Biochemist: The target is a bacterial anti-sigma factor antagonist: MEVKSFVEEKTLIVAPSGKLDTFNAPKFGLELARLLEDKPESCLLDLSGVSFLSSSGLQVLLAGAKTSKKEGIQYRVFGMEEMVKDVFFLSGFDNFIESFETKQEALA

The starting nanobody, numbered sequentially like the target, is: QVQLVETGGGLVQAGGSLRLSCAASGSTSGIANMGWFRQAPGKEREFVATIFLIEDTTYYADSVKGRFTISRDNGKNMVYLQMHSLKPEDTAIYYCAALVLLSDEGNEVVVYWGQGTQVTVSS

Structural biologist: All structures and binding changes here are computed predictions, not observations.

Biochemist: The first step is Glu108Lys/Val109Asn, in the binder's CDR3. Glu108 rests against target Phe52, and Val109 against target Val87. Is this likely to hurt binding?

Structural biologist: Yes, it is predicted to, so we keep the starting sequence. No reliable pose emerges. A polar asparagine may suit Val87 poorly, but the charge reversal could also matter.

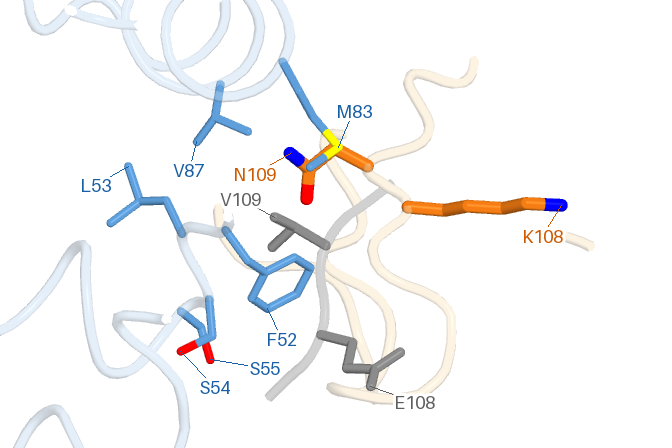
Glu108Lys/Val109Asn near target Phe52 and Val87, with old side chains gray, new ones orange and target residues blue. Throughout, dashed lines are the polar contacts of just the one model drawn; the text follows the consensus of the predictions, so the two can differ.

Biochemist: Can I order Asn33Asp/Val109Ile without losing binding? Asn33, in CDR1, hydrogen-bonds to the backbone of target Leu90, and Val109 touches target Val87.

Structural biologist: No, predicted binding drops, and the pose is again uncertain. Aspartate cannot donate a hydrogen bond as asparagine can, and isoleucine adds bulk; either could be responsible.

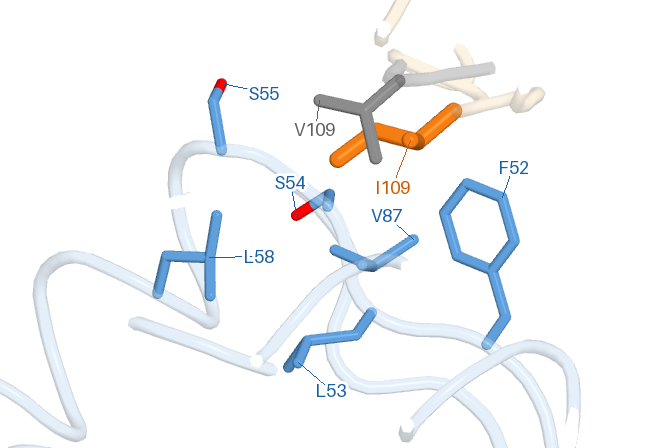
Val109Ile near target Leu53, Leu58 and Val87.

Biochemist: Would Phe52Asn/Glu108Arg be preferred? The binder's Phe52, in CDR2, touches target Ser91, while Glu108 touches the target's own Phe52.

Structural biologist: Yes, it is predicted to bind far better and becomes the parent sequence. Asn52 makes no lasting contact, and Arg108 lies against target Phe52. Arginine can pair favorably with an aromatic ring, but neither substitution is tested alone.

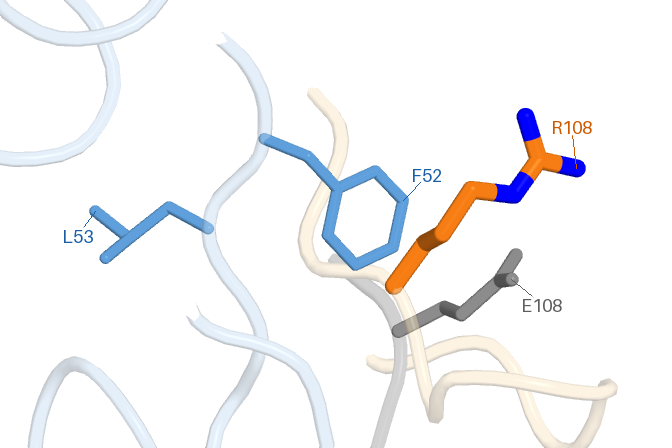
Glu108Arg beside target Phe52 and Leu53.

Biochemist: Weaker or stronger with Tyr59Phe/Arg108Phe? Tyr59, in CDR2, sits against target Gly92, Asn95 and Phe96, and Arg108 against target Phe52.

Structural biologist: Weaker, by prediction. Phe59 loses Phe96, Phe108 only grazes target Phe52, and binder Val111 leaves target Val87. The looser fit probably explains it.

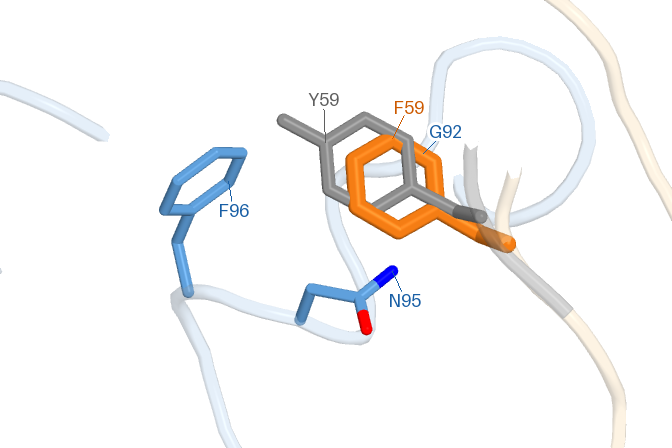
Tyr59Phe beside target Gly92, Asn95 and Phe96.

Biochemist: Does Ala32Leu/Ile54Ala reduce affinity? These CDR1 and CDR2 residues have no consistent target contact.

Structural biologist: No, it raises predicted affinity, making this the parent sequence. Neither new residue engages the target, and binder Asn107 loses a hydrogen bond to target Thr22, so the contacts don't explain the gain.

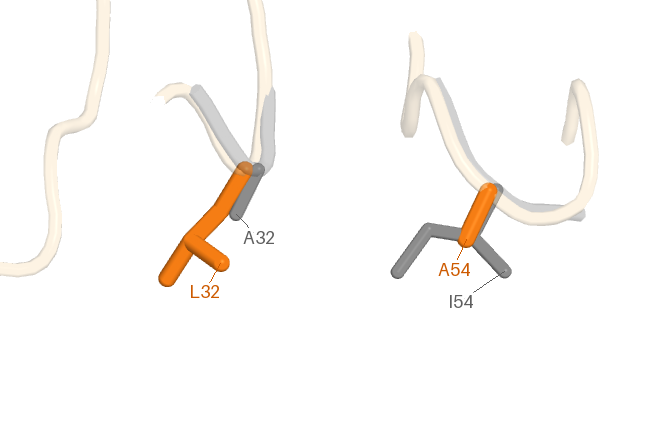
Ala32Leu/Ile54Ala, with no target residue close enough to draw.

Biochemist: Is Leu99Met/Val109Pro likely to hurt? In CDR3, Leu99 contacts target Val87, Leu90 and Ser91. Val109 now touches target Ser54, Ser55, Leu58 and Val87, and forms a backbone hydrogen bond with Leu53.

Structural biologist: Yes, modelled binding weakens. Met99 keeps only Leu90, Pro109 keeps only Ser54 and Val87, and binder Val111 loses Val87. Proline has no backbone NH, which may explain the missing Leu53 bond.

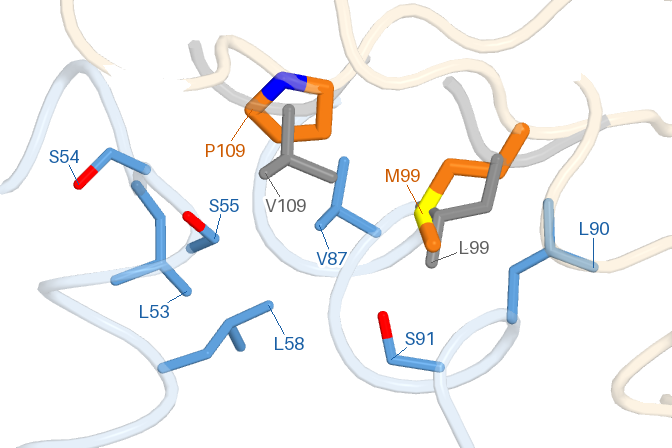
Leu99Met/Val109Pro near target Leu53, Val87, Leu90 and Ser91.

Biochemist: Can I safely order Asn52Thr/Asn107Asp? Binder Asn52 has no stable contact, and Asn107, in CDR3, pairs backbone to backbone with target Ser55.

Structural biologist: Yes, predicted binding holds about steady, though the parent sequence stays. Thr52 remains unengaged and Asp107 keeps the bond, presumably because it needs only main-chain atoms.

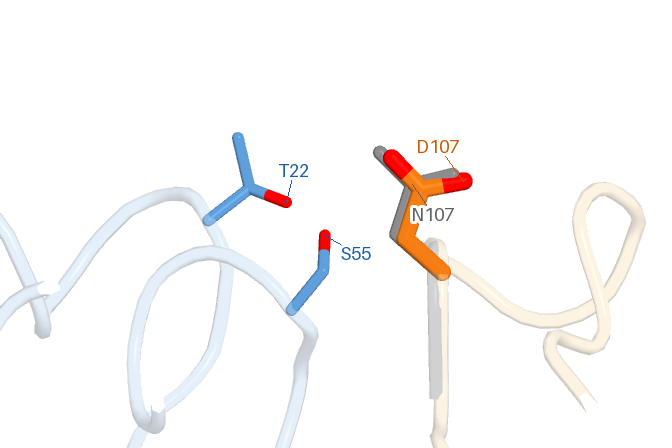
Asn107Asp near target Thr22 and Ser55.

Biochemist: Would Thr50Val/Gly106Thr beat the parent sequence? Thr50, in CDR2, touches target Leu90 and hydrogen-bonds to its backbone. The backbone of Gly106, in CDR3, bonds to target Thr22.

Structural biologist: No, it is predicted to bind far worse. Val50 still touches Leu90 but has no hydroxyl to bond with. Thr106 keeps Thr22, yet binder Val109 loses its Leu53 bond and Val87 contact, suggesting a shifted loop.

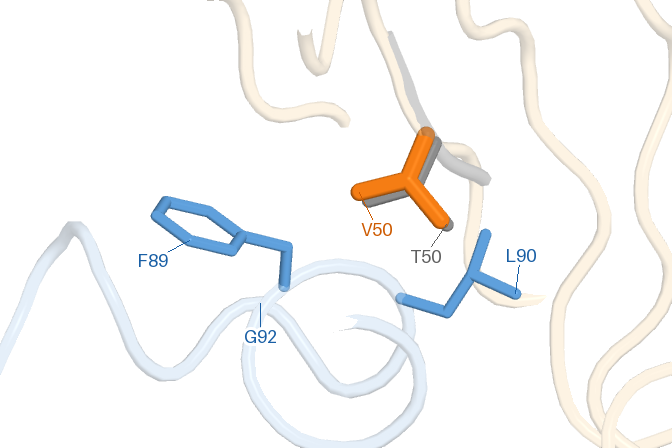
Thr50Val beside target Phe89, Leu90 and Gly92.

Biochemist: Weaker or stronger with Asn52Thr/Val111Pro? Binder Asn52 is unengaged, and Val111, in CDR3, lies against target Asp86, Val87 and Leu90.

Structural biologist: Neither, in the prediction, so the parent sequence stands. Thr52 stays unengaged, while Pro111 touches Met83 and Asp86. The new Met83 contact may offset those lost.

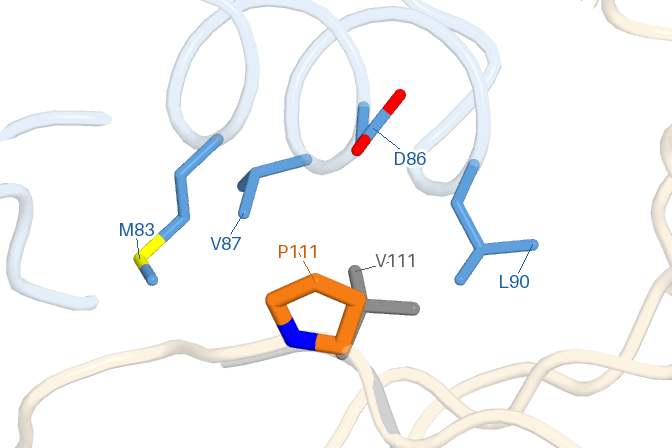
Val111Pro near target Met83, Asp86, Val87 and Leu90.

Biochemist: Does Asn33Ser/Gly106Thr reduce affinity? Asn33 bonds to the backbone of target Leu90, and Gly106 to target Thr22.

Structural biologist: Yes, predicted affinity falls sharply. Both bonds survive and framework Arg45 gains packing against target Glu82, but binder Val109 again loses its Leu53 bond. Threonine at 106 is the shared suspect, perhaps because the loop needs glycine's flexibility.

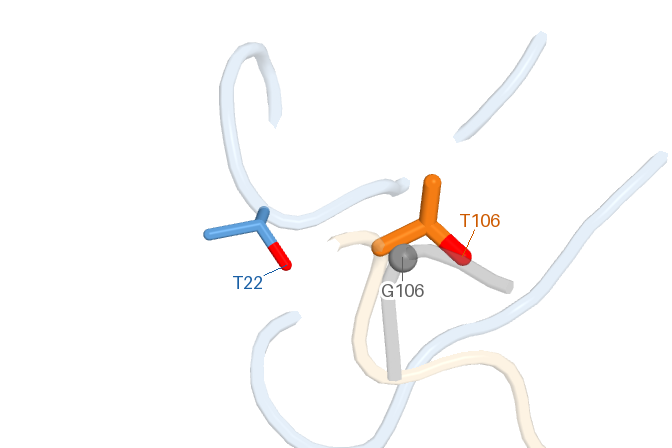
Gly106Thr beside target Thr22.

Biochemist: Is Tyr59Asn/Arg108Tyr likely to hurt? Tyr59 covers target Gly92, Asn95 and Phe96, and Arg108 meets target Phe52.

Structural biologist: Yes, computed binding declines. Asn59 bonds to Asp94 and keeps Asn95, but gives up Gly92 and Phe96. Tyr108 still touches Phe52, while binder Val109 loses Leu53 and Leu58. One new hydrogen bond apparently cannot cover those losses.

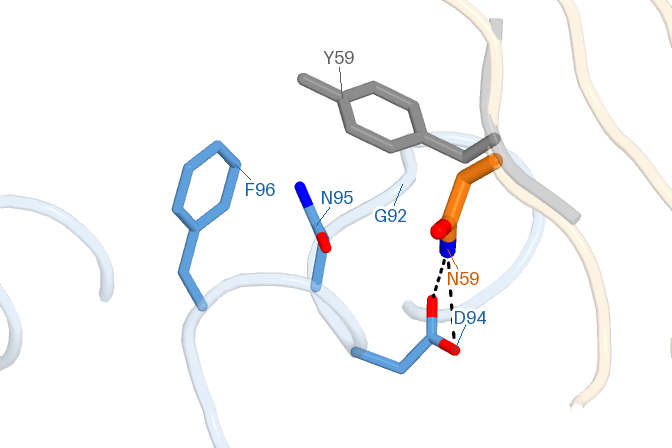
Tyr59Asn near target Gly92, Asp94, Asn95 and Phe96.

Biochemist: Can I order Met34Trp/Tyr59Leu without losing binding? Met34, in CDR1, just brushes target Leu90, and Tyr59 spans target Gly92, Asn95 and Phe96.

Structural biologist: No, a large drop is predicted. Leu59 misses Phe96, like the other replacements there. Trp34 still only brushes Leu90, and its bulk may strain the nanobody's core, where this position usually points.

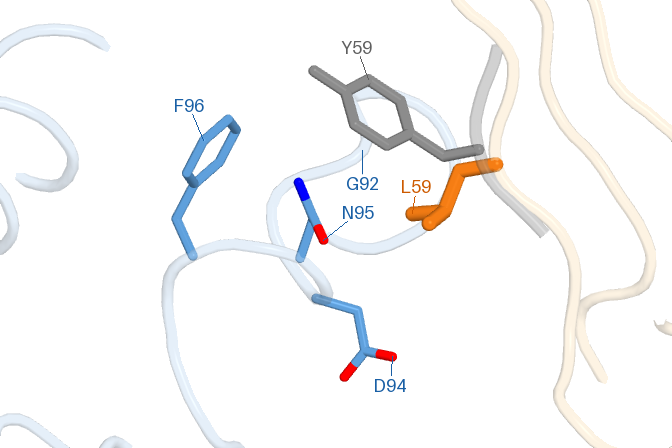
Tyr59Leu near target Gly92, Asn95 and Phe96.

Biochemist: Would Arg108Tyr/Val109Ile be preferred? Arg108 touches target Phe52, and Val109 nestles among target Leu53, Ser54, Ser55, Leu58 and Val87.

Structural biologist: No, the parent sequence is expected to bind better. Tyr108 retains Phe52, but Ile109 lacks the Leu53 bond and Leu58 contact. Both also vanished in the earlier Tyr108 variant, so isoleucine need not be the cause.

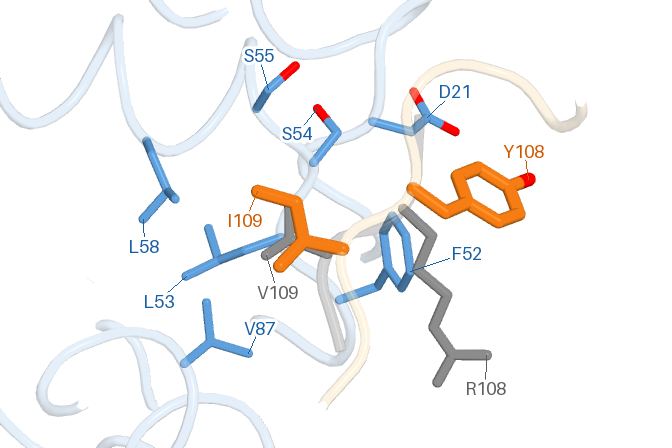
Arg108Tyr/Val109Ile near target Phe52, Leu53, Leu58 and Val87.

Biochemist: Weaker or stronger with Leu101Asp/Val110Ile? In CDR3, Leu101 skims target Ser55 and Val110 skims target Val87.

Structural biologist: Neither, as modelled, and we keep the parent sequence. Asp101 hydrogen-bonds to Ser55, while Ile110 stays marginal. Binder Gly106 loses its Thr22 bond and Val109 its Ser55 contact, which may cancel the gain.

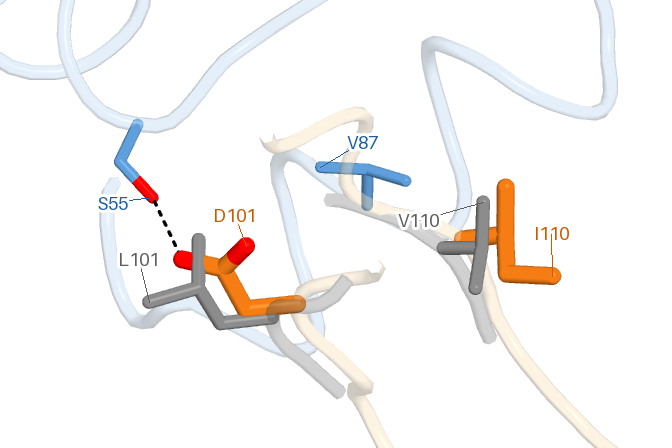
Leu101Asp/Val110Ile near target Ser55 and Val87.

Biochemist: Does Ala97Gly/Arg108Glu reduce affinity? Ala97, at the base of CDR3, touches target Leu90, and Arg108 touches target Phe52.

Structural biologist: Yes, predicted affinity falls. Gly97 hardly reaches Leu90, and although Glu108 keeps Phe52, binder Val109 loses Leu53 and Leu58. These losses seem to outweigh added contacts from binder Arg45 to Glu82 and Asn107 to Ser55.

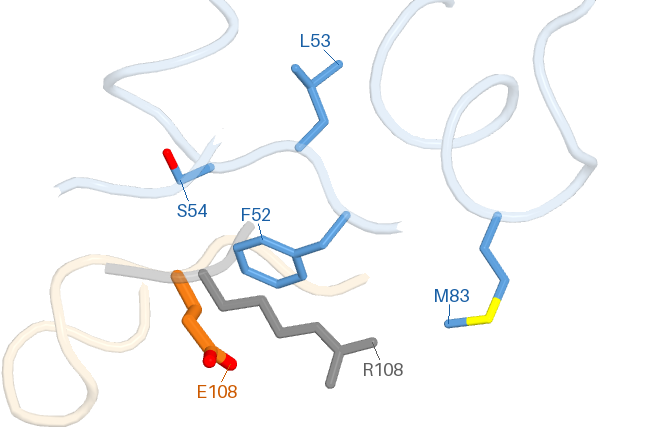
Arg108Glu near target Phe52, Leu53 and Ser54.

Biochemist: Is Ala97Val/Gly106Glu likely to hurt? Ala97 meets target Leu90, and Gly106 bonds to target Thr22.

Structural biologist: Yes, the prediction is weaker binding. Both contacts persist, and Glu106 forms a salt bridge with target Lys19 but sits near the like-charged Asp21. Framework Arg45 gains packing on target Glu82, while Trp113 loses target Asp86. Repulsion, lost flexibility or crowding at 97 could each contribute.

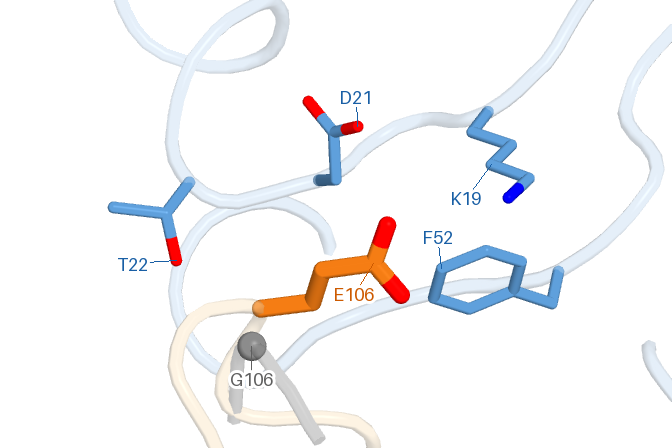
Gly106Glu near target Lys19, Asp21 and Thr22.

Biochemist: Can I safely order Leu99Phe/Asn107Met? Leu99 fits against target Val87, Leu90 and Ser91, and Asn107 pairs with the backbone of target Ser55.

Structural biologist: No, predicted binding is far weaker, with no dependable pose. Phenylalanine may be too large for that spot, though methionine's part is unknown.

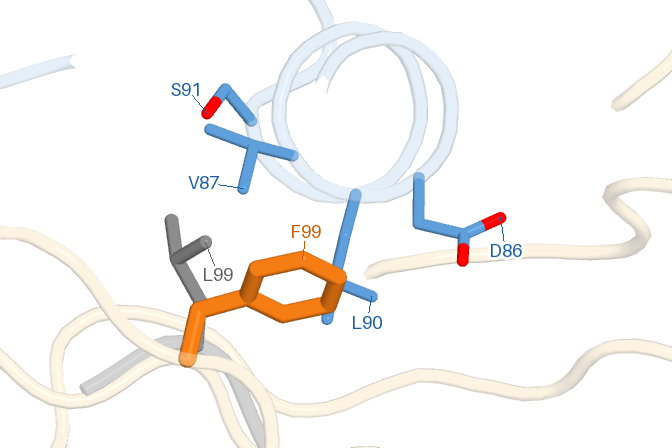
Leu99Phe, overlaid on the parent sequence's pose, near target Val87, Leu90 and Ser91.

Biochemist: Which design is best overall?

Structural biologist: The one carrying Ala32Leu/Phe52Asn/Ile54Ala/Glu108Arg, predicted to bind far better than the start, with a confidently modelled interface: QVQLVETGGGLVQAGGSLRLSCAASGSTSGILNMGWFRQAPGKEREFVATINLAEDTTYYADSVKGRFTISRDNGKNMVYLQMHSLKPEDTAIYYCAALVLLSDEGNRVVVYWGQGTQVTVSS

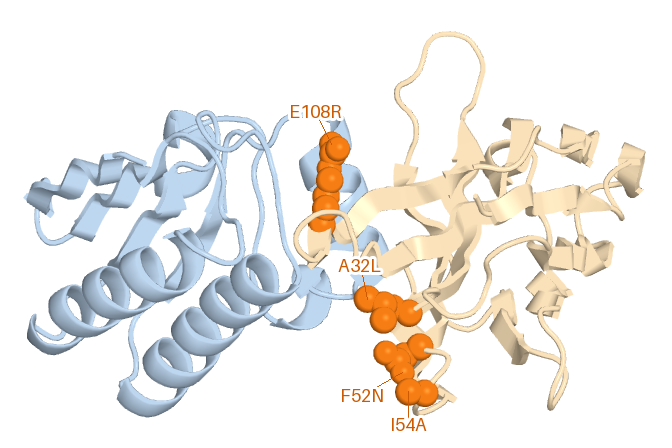
The final complex, with the target pale blue, the binder pale orange and side chains that differ from the start as orange spheres.

Biochemist: What does this target want from a binder?

Structural biologist: The predictions favor compact hydrophobic residues around its helical Val87 and Leu90: binder Ala97, Leu99, Val109 and Val111. Binder Asn33 and Thr50 supply hydrogen bonds to the Leu90 backbone, and Tyr59 reaches Phe96. In the framework, Phe37, Phe47 and Trp113 cover target Leu90, Phe89 and Asp86, while Glu44 pairs with target Lys85, and Arg45 with Glu82 and Asp86.

Along the target's loops, they favor Gly106 at Thr22, Arg108 against Phe52, and Val109 bonded to the Leu53 backbone. Binder positions 52, 101, 107, 110 and 111 tolerate the particular swaps made in the neutral steps. Because substitutions came in pairs, individual blame is uncertain, but the predictions argue against adding bulk at 34, 99 or 106, removing the hydroxyl at 50, or replacing Tyr59, Arg108 or Val109.